The target is a DUF4249 family protein from Flavobacterium.

Target sequence: MSRFFWVIALFFVLVSCEDQVQFSDPSFQGLKDNVIWRATLIVAVQYPDGSLVMDAYKKNEILTLKTKSTKPQVYSLGVDLINRATFAQEIYAEKTAFSTGTNNGNGQIEITEYDAVNSTITGTFKFNAKNESKDPLASPNVNFQQGVFYQVPLTIIAK

Starting nanobody, numbered sequentially rather than by an antibody scheme: QVQLVETGGGLVQAGGSLRLSCAASGNIYIILIMGWYRQAPGKQRELVAAINFFGSTKYADSVQGRFTISRDNAKNAVYLQMNSLTPEDTAVYFCNAVALISAGGGGGQAYWGQGTQVTVSS

Predicted complex (target, then binder):
Amino acid sequence: MSRFFWVIALFFVLVSCEDQVQFSDPSFQGLKDNVIWRATLIVAVQYPDGSLVMDAYKKNEILTLKTKSTKPQVYSLGVDLINRATFAQEIYAEKTAFSTGTNNGNGQIEITEYDAVNSTITGTFKFNAKNESKDPLASPNVNFQQGVFYQVPLTIIAK
Amino acid sequence: QVQLVETGGGLVQAGGSLRLSCAASGNIYIILIMGWYRQAPGKQRELVAAINFFGSTKYADSVQGRFTISRDNAKNAVYLQMNSLTPEDTAVYFCNAVALISAGGGGGQAYWGQGTQVTVSS
């Protein structure tokens, strides 16, 4: 009797700790070439055709994720121009951009939750994208791993 | 709060060009996205073009290569150059902005203009 109540109490404590996860604010982050990259401003729009565009800003850098819809599923990258990841930066008025596209780069965007009540979107991403710049000193690609977006507010443009 | 005013609509013959302009005013911290949408009678509103603060664009397939969106961040203005117009481009064109009215205001809100008529005669 008393040992069983101790097991129940421990279970409730663990559940309480999980309810205090630090993702109370919207977040968008990952590892850019193995270095933490954390957006300071995020805007996500669902367009009338159901497509999603999510722009994540950090200083002079922008990461754009595009998916055909907001449905919870995996969206493959590197196979078309509909589902796409683009990373761009501007340094001293020079712009460098990296994109996935048809037979170019690889990876995925996964939407894990579309919260219709709170109009938020949650998911993950990882990708390799090739440099679109002709600058021979620029890196040939960019890698993002362990990408996450959490409870990002979604602006829905009505039909 | 935020007002959007469109100008530049009108009547034009097929193959012609028009340039739409829209300026935003009011209590604005930042406009993240500006865009143009259109609605023909009996049809749903559709995206024509959108542009973010850094100049990245999205176009509807039906206008790609014919229409060009641009913005002036200092004036909070967006423009749509429409070339090679066809009667199927006839619609009311609406300016849209996704904007924040304060630095700590959460996600952006969508604001709409009242629309400007574009009519393309055959």
């Amino acid at each position: 009797m008393s040992r069983f109540f101790w097991v129940i109490a421990l279970f409730f404590v663990l559940v309480s700790c999980e309810d205090q996860v630090q993702f109370s604010d919207p977040s968008f982050q990952g590892l850019k070439d193995n270095v933490i990259w954390r957006a300071t401003l995020i805007v996500a729009v669902q367009y009338p055709d159901g497509s999603l565009v999510m722009d994540a800003y950090k200083k002079n850098e922008i990461l754009t994720l595009k998916t055909k819809s907001t449905k919870p599923q995996v969206y493959s990258l590197g196979v078309d121009l509909i589902n796409r990841a683009t990373f761009a930066q501007e340094i001293y008025a020079e712009k460098t951009a990296f994109s996935t596209g048809t037979n170019n780069g690889n990876g995925q965007i996964e939407i894990t939750e579309y919260d219709a009540v709170n109009s938020t979107i949650t998911g993950t991403f990882k990708f390799n994208a090739k440099n679109e710049s002709k600058d021979p000193l620029a890196s040939p690609n960019v890698n993002f791993q362990q990408g996450v977006f959490y409870q990002v507010p979604l602006t829905i443009i009505a039909k | 709060q935020v007002q959007l005013v469109e100008t530049g609509g009108g009547l034009v013959q097929a193959g012609g060009s028009l340039r739409l302009s829209c300026a935003a005013s009011g209590n604005i911290y930042i406009i993240l996205i500006m865009g143009w949408y259109r609605q023909a009678p009996g049809k749903q509103r559709e995206l024509v073009a959108a542009i973010n603060f850094f100049g990245s664009t999205k176009y509807a397939d039906s206008v790609q290569g014919r229409f060009t969106i641009s913005r002036d961040n200092a004036k909070n203005a967006v423009y749509l150059q429409m070339n090679s117009l066809t009667p199927e481009d006839t619609a009311v064109y609406f300016c849209n902005a996704v904007a924040l009215i304060s630095a700590g205001g959460g996600g952006g809100q969508a604001y709409w203009g009242q629309g400007t008529q574009v009519t393309v005669s055959s």

Every structure and every effect on binding described here comes from computation, not experiment.

Is it correct to say that the G106R variant outperforms the starting design in binding the target?

Prediction: Yes, by a wide margin, and it becomes the current lead. Neither the original Gly106 in CDR3 nor the new arginine makes a lasting contact with the target, so the contacts do not explain the gain.

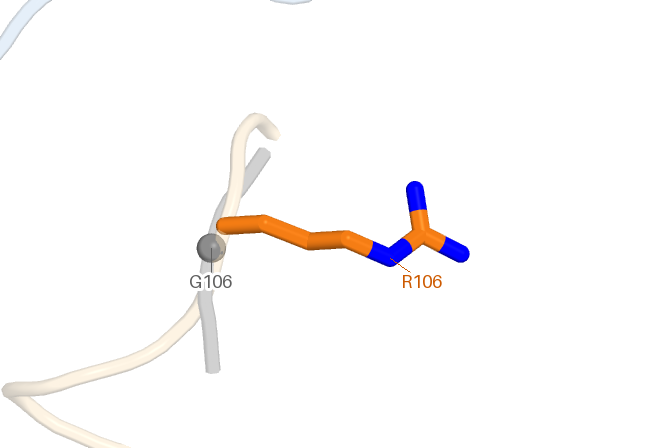
G106R, with the old residue in gray and the new in orange; target residues, blue in close-ups, are too distant to be drawn here. Dashes in these pictures mark polar contacts in a single prediction; the text follows the consensus of the predictions, so the two can differ.

Does L32Y leave the binder's affinity intact?

Prediction: No, modelled affinity drops sharply, and the lead keeps Leu32. This CDR1 leucine rests against the target's Leu41 and Val43, and tyrosine meets the same pair. The small hydrophobic patch probably accommodates a branched aliphatic side chain better than a bulky ring with a polar tip.

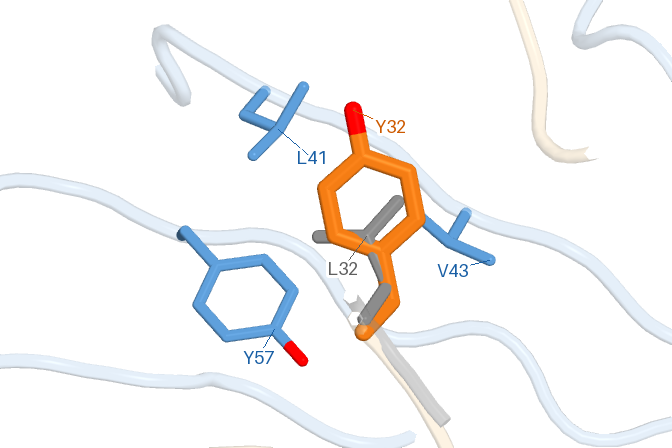
L32Y beside target residues Leu41, Val43 and Tyr57.

Is the G108A variant likely to gain or lose affinity for the target?

Prediction: It is likely to gain, and G108A joins G106R in the current lead. Like glycine, the alanine in CDR3 forms a backbone hydrogen bond to the target's Thr155, while the binder's Val98 now reaches target Val45. The added methyl group may steady a flexible loop without disturbing that bond.

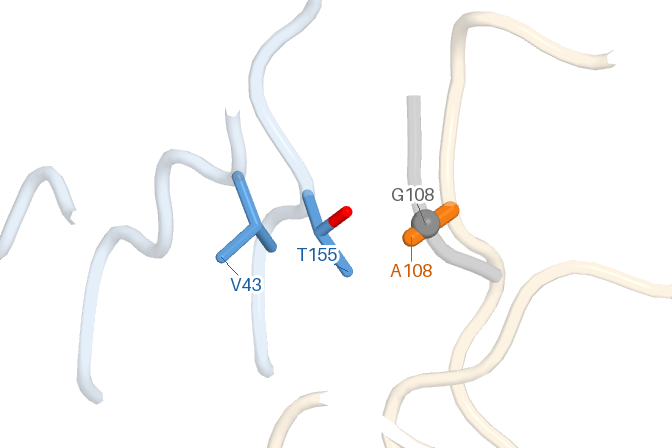
G108A with target residues Val43 and Thr155.

On this updated lead, is L32Y deleterious to binding?

Prediction: Yes, strongly so, and it is discarded. Where the binder's Leu32 lies against target Leu41 and Val43, the tyrosine variant cannot be reliably placed at all. A poor fit of the ring is again plausible, though there are no dependable contacts to confirm it.

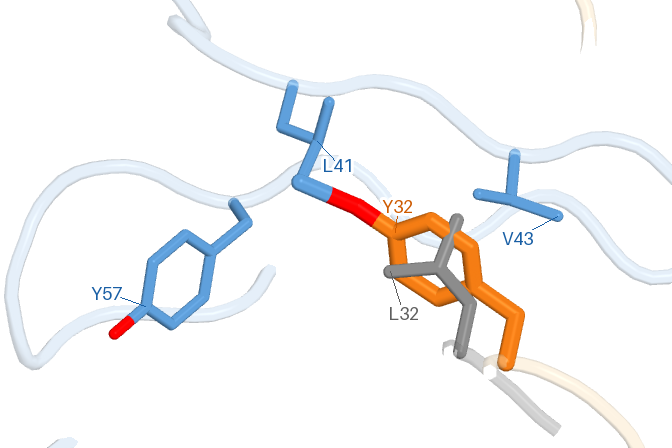
L32Y shown with the target's Leu41, Val43 and Tyr57.

With N52A/F54N, is binding to the target tightened or loosened?

Prediction: Greatly loosened, by the look of the model, so the lead stands. In its CDR2, Asn52 touches and hydrogen-bonds to target Asp55, and Phe54 nestles against target Tyr57, Asn60 and Ile62. The variant has no well-defined binding position. Removing both a hydrogen-bonding amide and an aromatic surface is probably costly, but their shares cannot be separated.

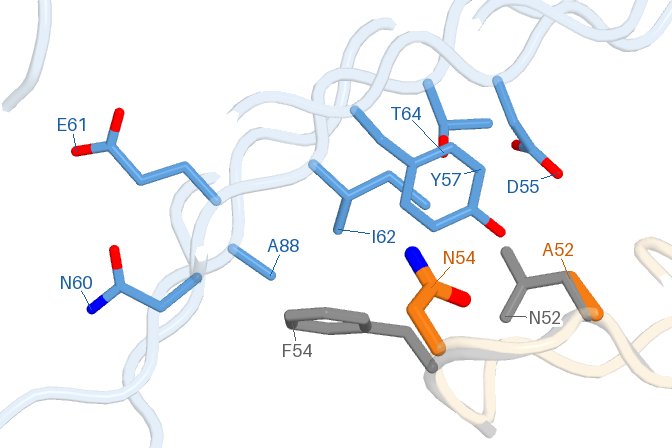
N52A/F54N laid onto the earlier design's pose, with target residues including Asp55, Tyr57, Asn60 and Ile62.

May I ask whether L32E is bad news for binding?

Prediction: Yes, computed binding is weaker, and Leu32 stays. The glutamate keeps contact with target Val43, loses Leu41, and reaches Asp55 and Tyr57, hydrogen-bonding to the latter. The binder's Ala108 also gains contact with target Val43 as its Ile33 loses it. Placing a negative charge beside target Asp55, while giving up hydrophobic contact, probably outweighs the new bond.

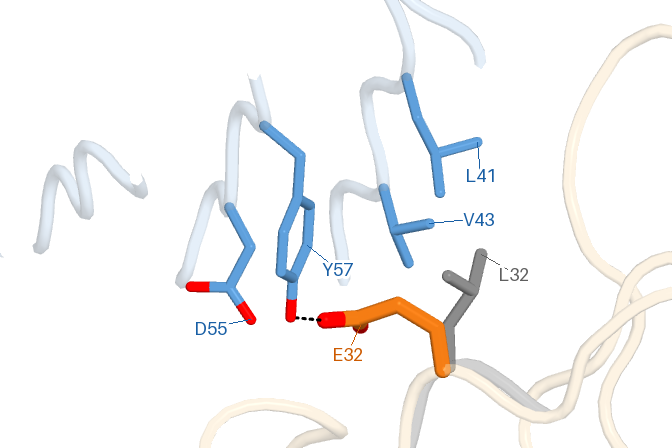
L32E among target residues Leu41, Val43, Asp55 and Tyr57.

Is it fair to say that the I33E variant outperforms the current lead?

Prediction: No, it underperforms badly and is dropped. Ile33 in CDR1 sits against the target's Val43, whereas the glutamate variant yields no trustworthy arrangement of the complex. A carboxylate is expensive to remove from water, and a valine offers it nothing in return, which may account for the loss.

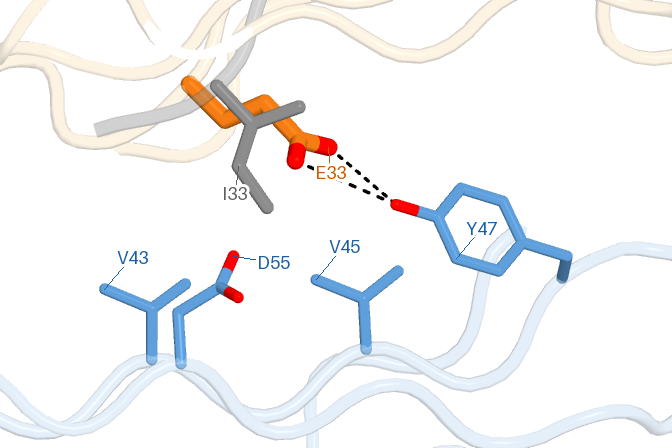
I33E with target residues Val43, Val45, Tyr47 and Asp55.

Does K58Y preserve the binder's affinity?

Prediction: No, expected affinity falls steeply, and the lead is unchanged. Lys58 in CDR2 leans on target Tyr47. Tyrosine reaches target Pro48 and Asp49 as well, but the whole binder shifts. Although its Leu47 and Phe54 pick up contacts, its Leu32, Ile33 and Tyr37 part from target Leu41, Val43 and Pro48, respectively. The ring seems to win local contact at the expense of the wider hydrophobic fit.

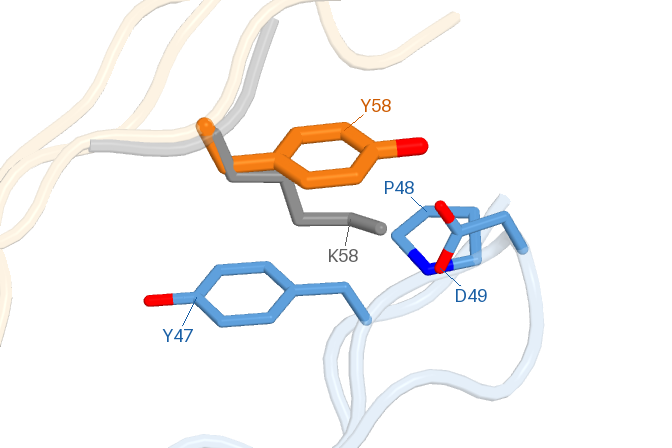
K58Y with target Tyr47, Pro48 and Asp49, the old binder laid onto the new pose.

Should the F53W variant be expected to gain or lose affinity?

Prediction: Likely neither; affinity probably holds, and the lead retains Phe53. Either aromatic residue at this CDR2 position lies against target Tyr57 and forms a backbone hydrogen bond to it. The binder's neighboring Phe54 trades target Asn60 for Lys95. With the same interactions at position 53, the larger ring apparently adds little.

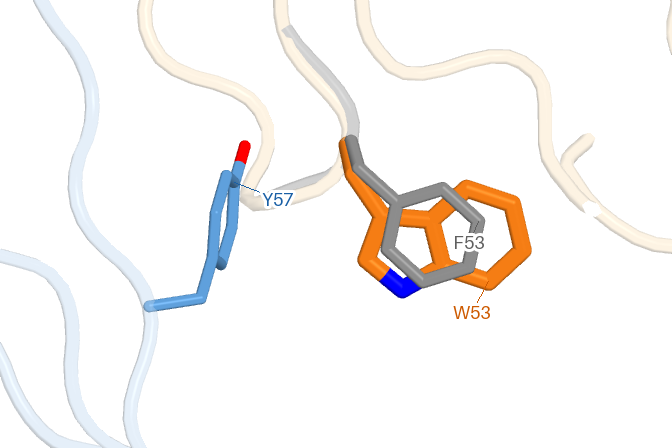
F53W next to the target's Tyr57.

Is N52Y harmful to binding of the target?

Prediction: Yes, very harmful, and Asn52 is kept. The binder's asparagine fits against target Asp55 and hydrogen-bonds to it, while the tyrosine variant finds no convincing placement. Tyrosine can also donate a hydrogen bond, but its hydroxyl lies much farther from the backbone, and the ring may lack room.

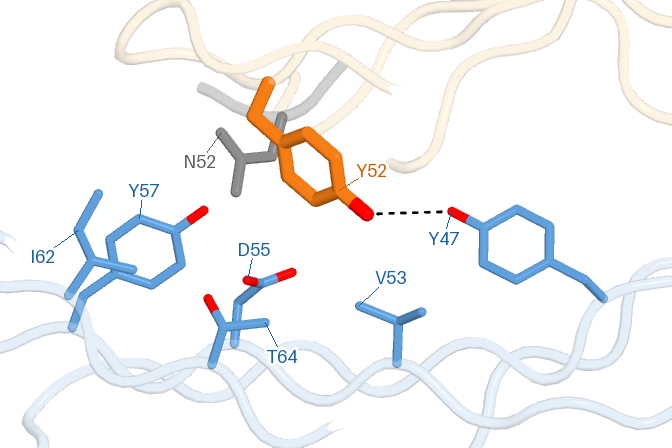
N52Y with target residues including Val53, Asp55, Tyr57 and Thr64.

Does N52R tighten or loosen the binder's hold on the target?

Prediction: It loosens the modelled hold considerably and is set aside. Arginine could in principle form a salt bridge with target Asp55, yet no reliable complex emerges. Taken with the tyrosine variant, and less directly the alanine-containing pair, this suggests that the site depends on asparagine's short reach and bonding geometry.

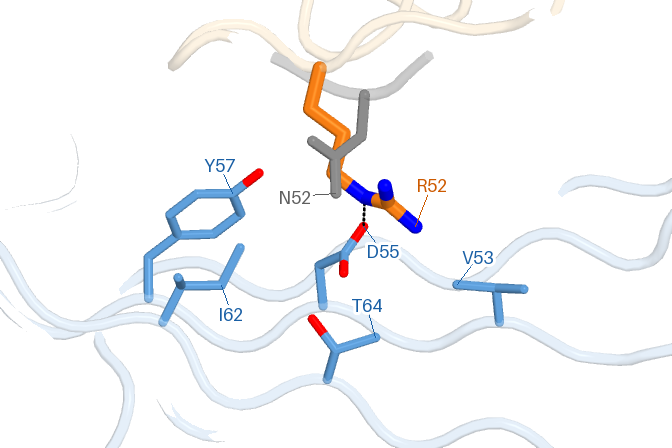
N52R with target residues Val53, Asp55, Tyr57, Ile62 and Thr64.

Would K58I/G107R be bad news for binding?

Prediction: No, it is good news, and both mutations enter the current lead. In CDR3, Gly107 only grazes target Pro153, whereas arginine lies along it and hydrogen-bonds to the target backbone at Asn118, Ser119 and Leu154. In CDR2, Ile58 exchanges lysine's firmer contact with target Tyr47 for a light brush with Tyr47 and Lys66, and the binder's Phe54 gains target Lys95. Arginine's guanidinium group suits backbone carbonyls and is a plausible source of the gain, but neither mutation is tested alone.

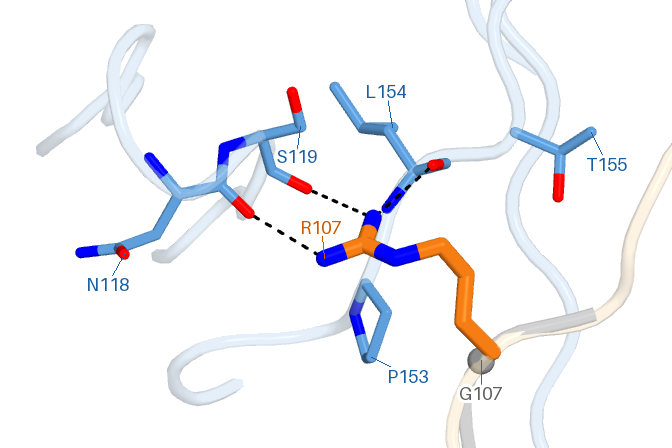
G107R with target residues Asn118, Ser119, Pro153, Leu154 and Thr155.

Is it accurate to say that the I33S/Q109D variant binds better than the current lead?

Prediction: No, it is computed to bind far worse, and neither mutation is kept. Ser33 loses isoleucine's contact with target Val43 and only skims target Tyr47. Position 109 in CDR3 hardly meets target Thr155 before or after. Despite some new contacts elsewhere, the binder's Phe53 loses its backbone hydrogen bond to target Tyr57, and its Phe54 leaves target Ala88 and Gln89. A need for hydrophobic bulk at position 33 would fit both this result and I33E, though Asp109 may contribute.

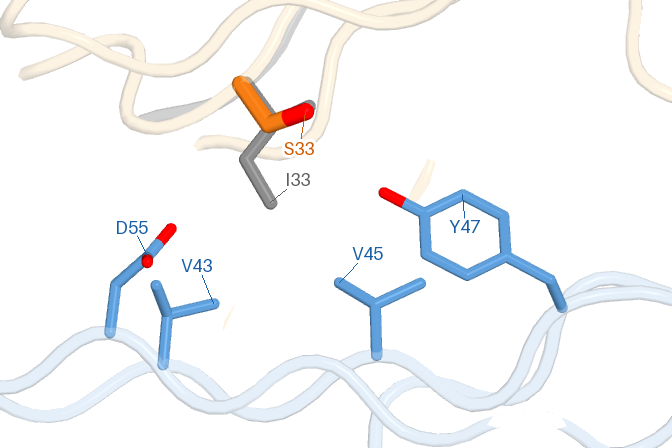
I33S with target residues Val43, Val45, Tyr47 and Asp55.

Does affinity remain intact with L32Y/F54H?

Prediction: No, predicted affinity drops a long way, and the lead stands. The lead's Phe54 contacts target Ile62, Ala88, Gln89, Glu90 and Lys95, with a backbone hydrogen bond to Lys95. Histidine keeps only Ile62 and adds a hydrogen bond to target Thr64. Tyr32 touches target Tyr57 as well as Leu41 and Val43, while the binder's Ile33 moves from target Val43 to Val45 and some framework contacts disappear. The smaller, more polar ring at 54 may hurt, but L32Y is already damaging alone in earlier leads.

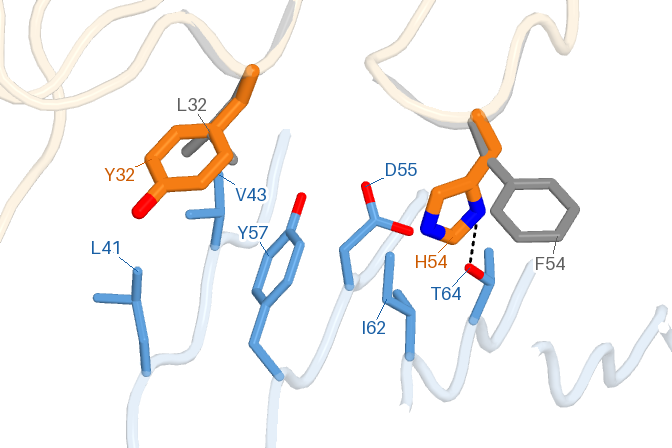
L32Y/F54H with target residues including Leu41, Val43, Ile62 and Thr64, the old binder laid onto the new pose.

Is the N96D variant more likely to gain affinity or to lose it?

Prediction: Probably neither, and the lead keeps Asn96. At the base of CDR3, both side chains make only glancing contact with target Ile157, which may explain the tolerance. The binder's Arg45 gains contact with target Lys159 and its Arg106 forms a salt bridge with target Asp25, without a clear net benefit.

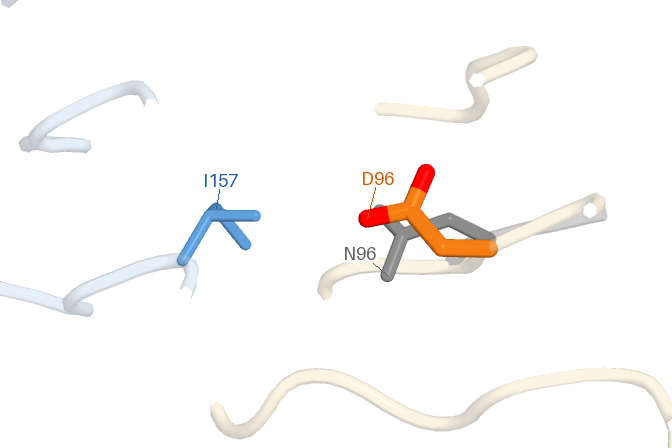
N96D near the target's Ile157.

The best design overall carries K58I/G106R/G107R/G108A. It is predicted to bind far better than the starting nanobody, and its interface is modelled with confidence.

Final sequence: QVQLVETGGGLVQAGGSLRLSCAASGNIYIILIMGWYRQAPGKQRELVAAINFFGSTIYADSVQGRFTISRDNAKNAVYLQMNSLTPEDTAVYFCNAVALISAGGRRAQAYWGQGTQVTVSS

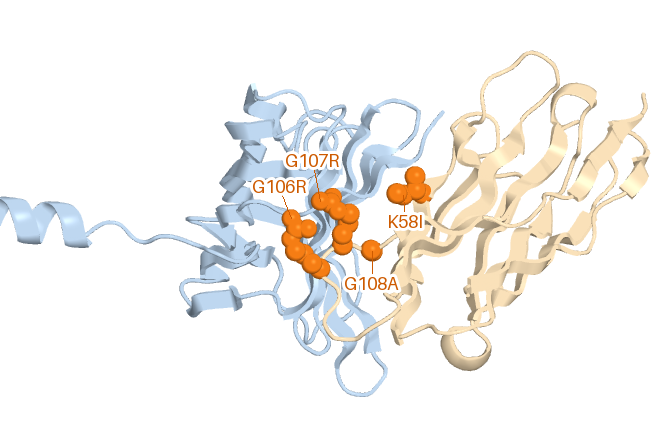
The final complex, with the target in pale blue, the binder in pale orange and the side chains that differ from the start as orange spheres.

Against this target, the predictions favor aliphatic side chains in CDR1, with Leu32 and Ile33 covering the strand surface at target Leu41 and Val43. In CDR2, they favor the compact amide of Asn52 facing target Asp55, and accept phenylalanine or tryptophan at 53 against target Tyr57. The binder's Phe54 makes broad contact around target Ile62 and Lys95 and looks worth keeping, although it is only ever changed alongside another residue.

In CDR3, the preferred design replaces three glycines: Arg106 helps for no evident structural reason, Ala108 preserves the backbone bond to target Thr155, and Arg107, introduced together with Ile58, bonds to the target's backbone. The binder's Val98 and its framework residues Tyr37, Gln44, Arg45, Leu47 and Trp112 complete the interface around target Val45, Tyr47, Pro48 and the C-terminal stretch, though no variant tests them.

The predictions argue against tyrosine at binder positions 32, 52 and 58, glutamate at 32, arginine at 52, and glutamate or probably other polar residues at 33. Extra contacts appear to be worth having only when the existing hydrophobic fit and hydrogen bonds survive.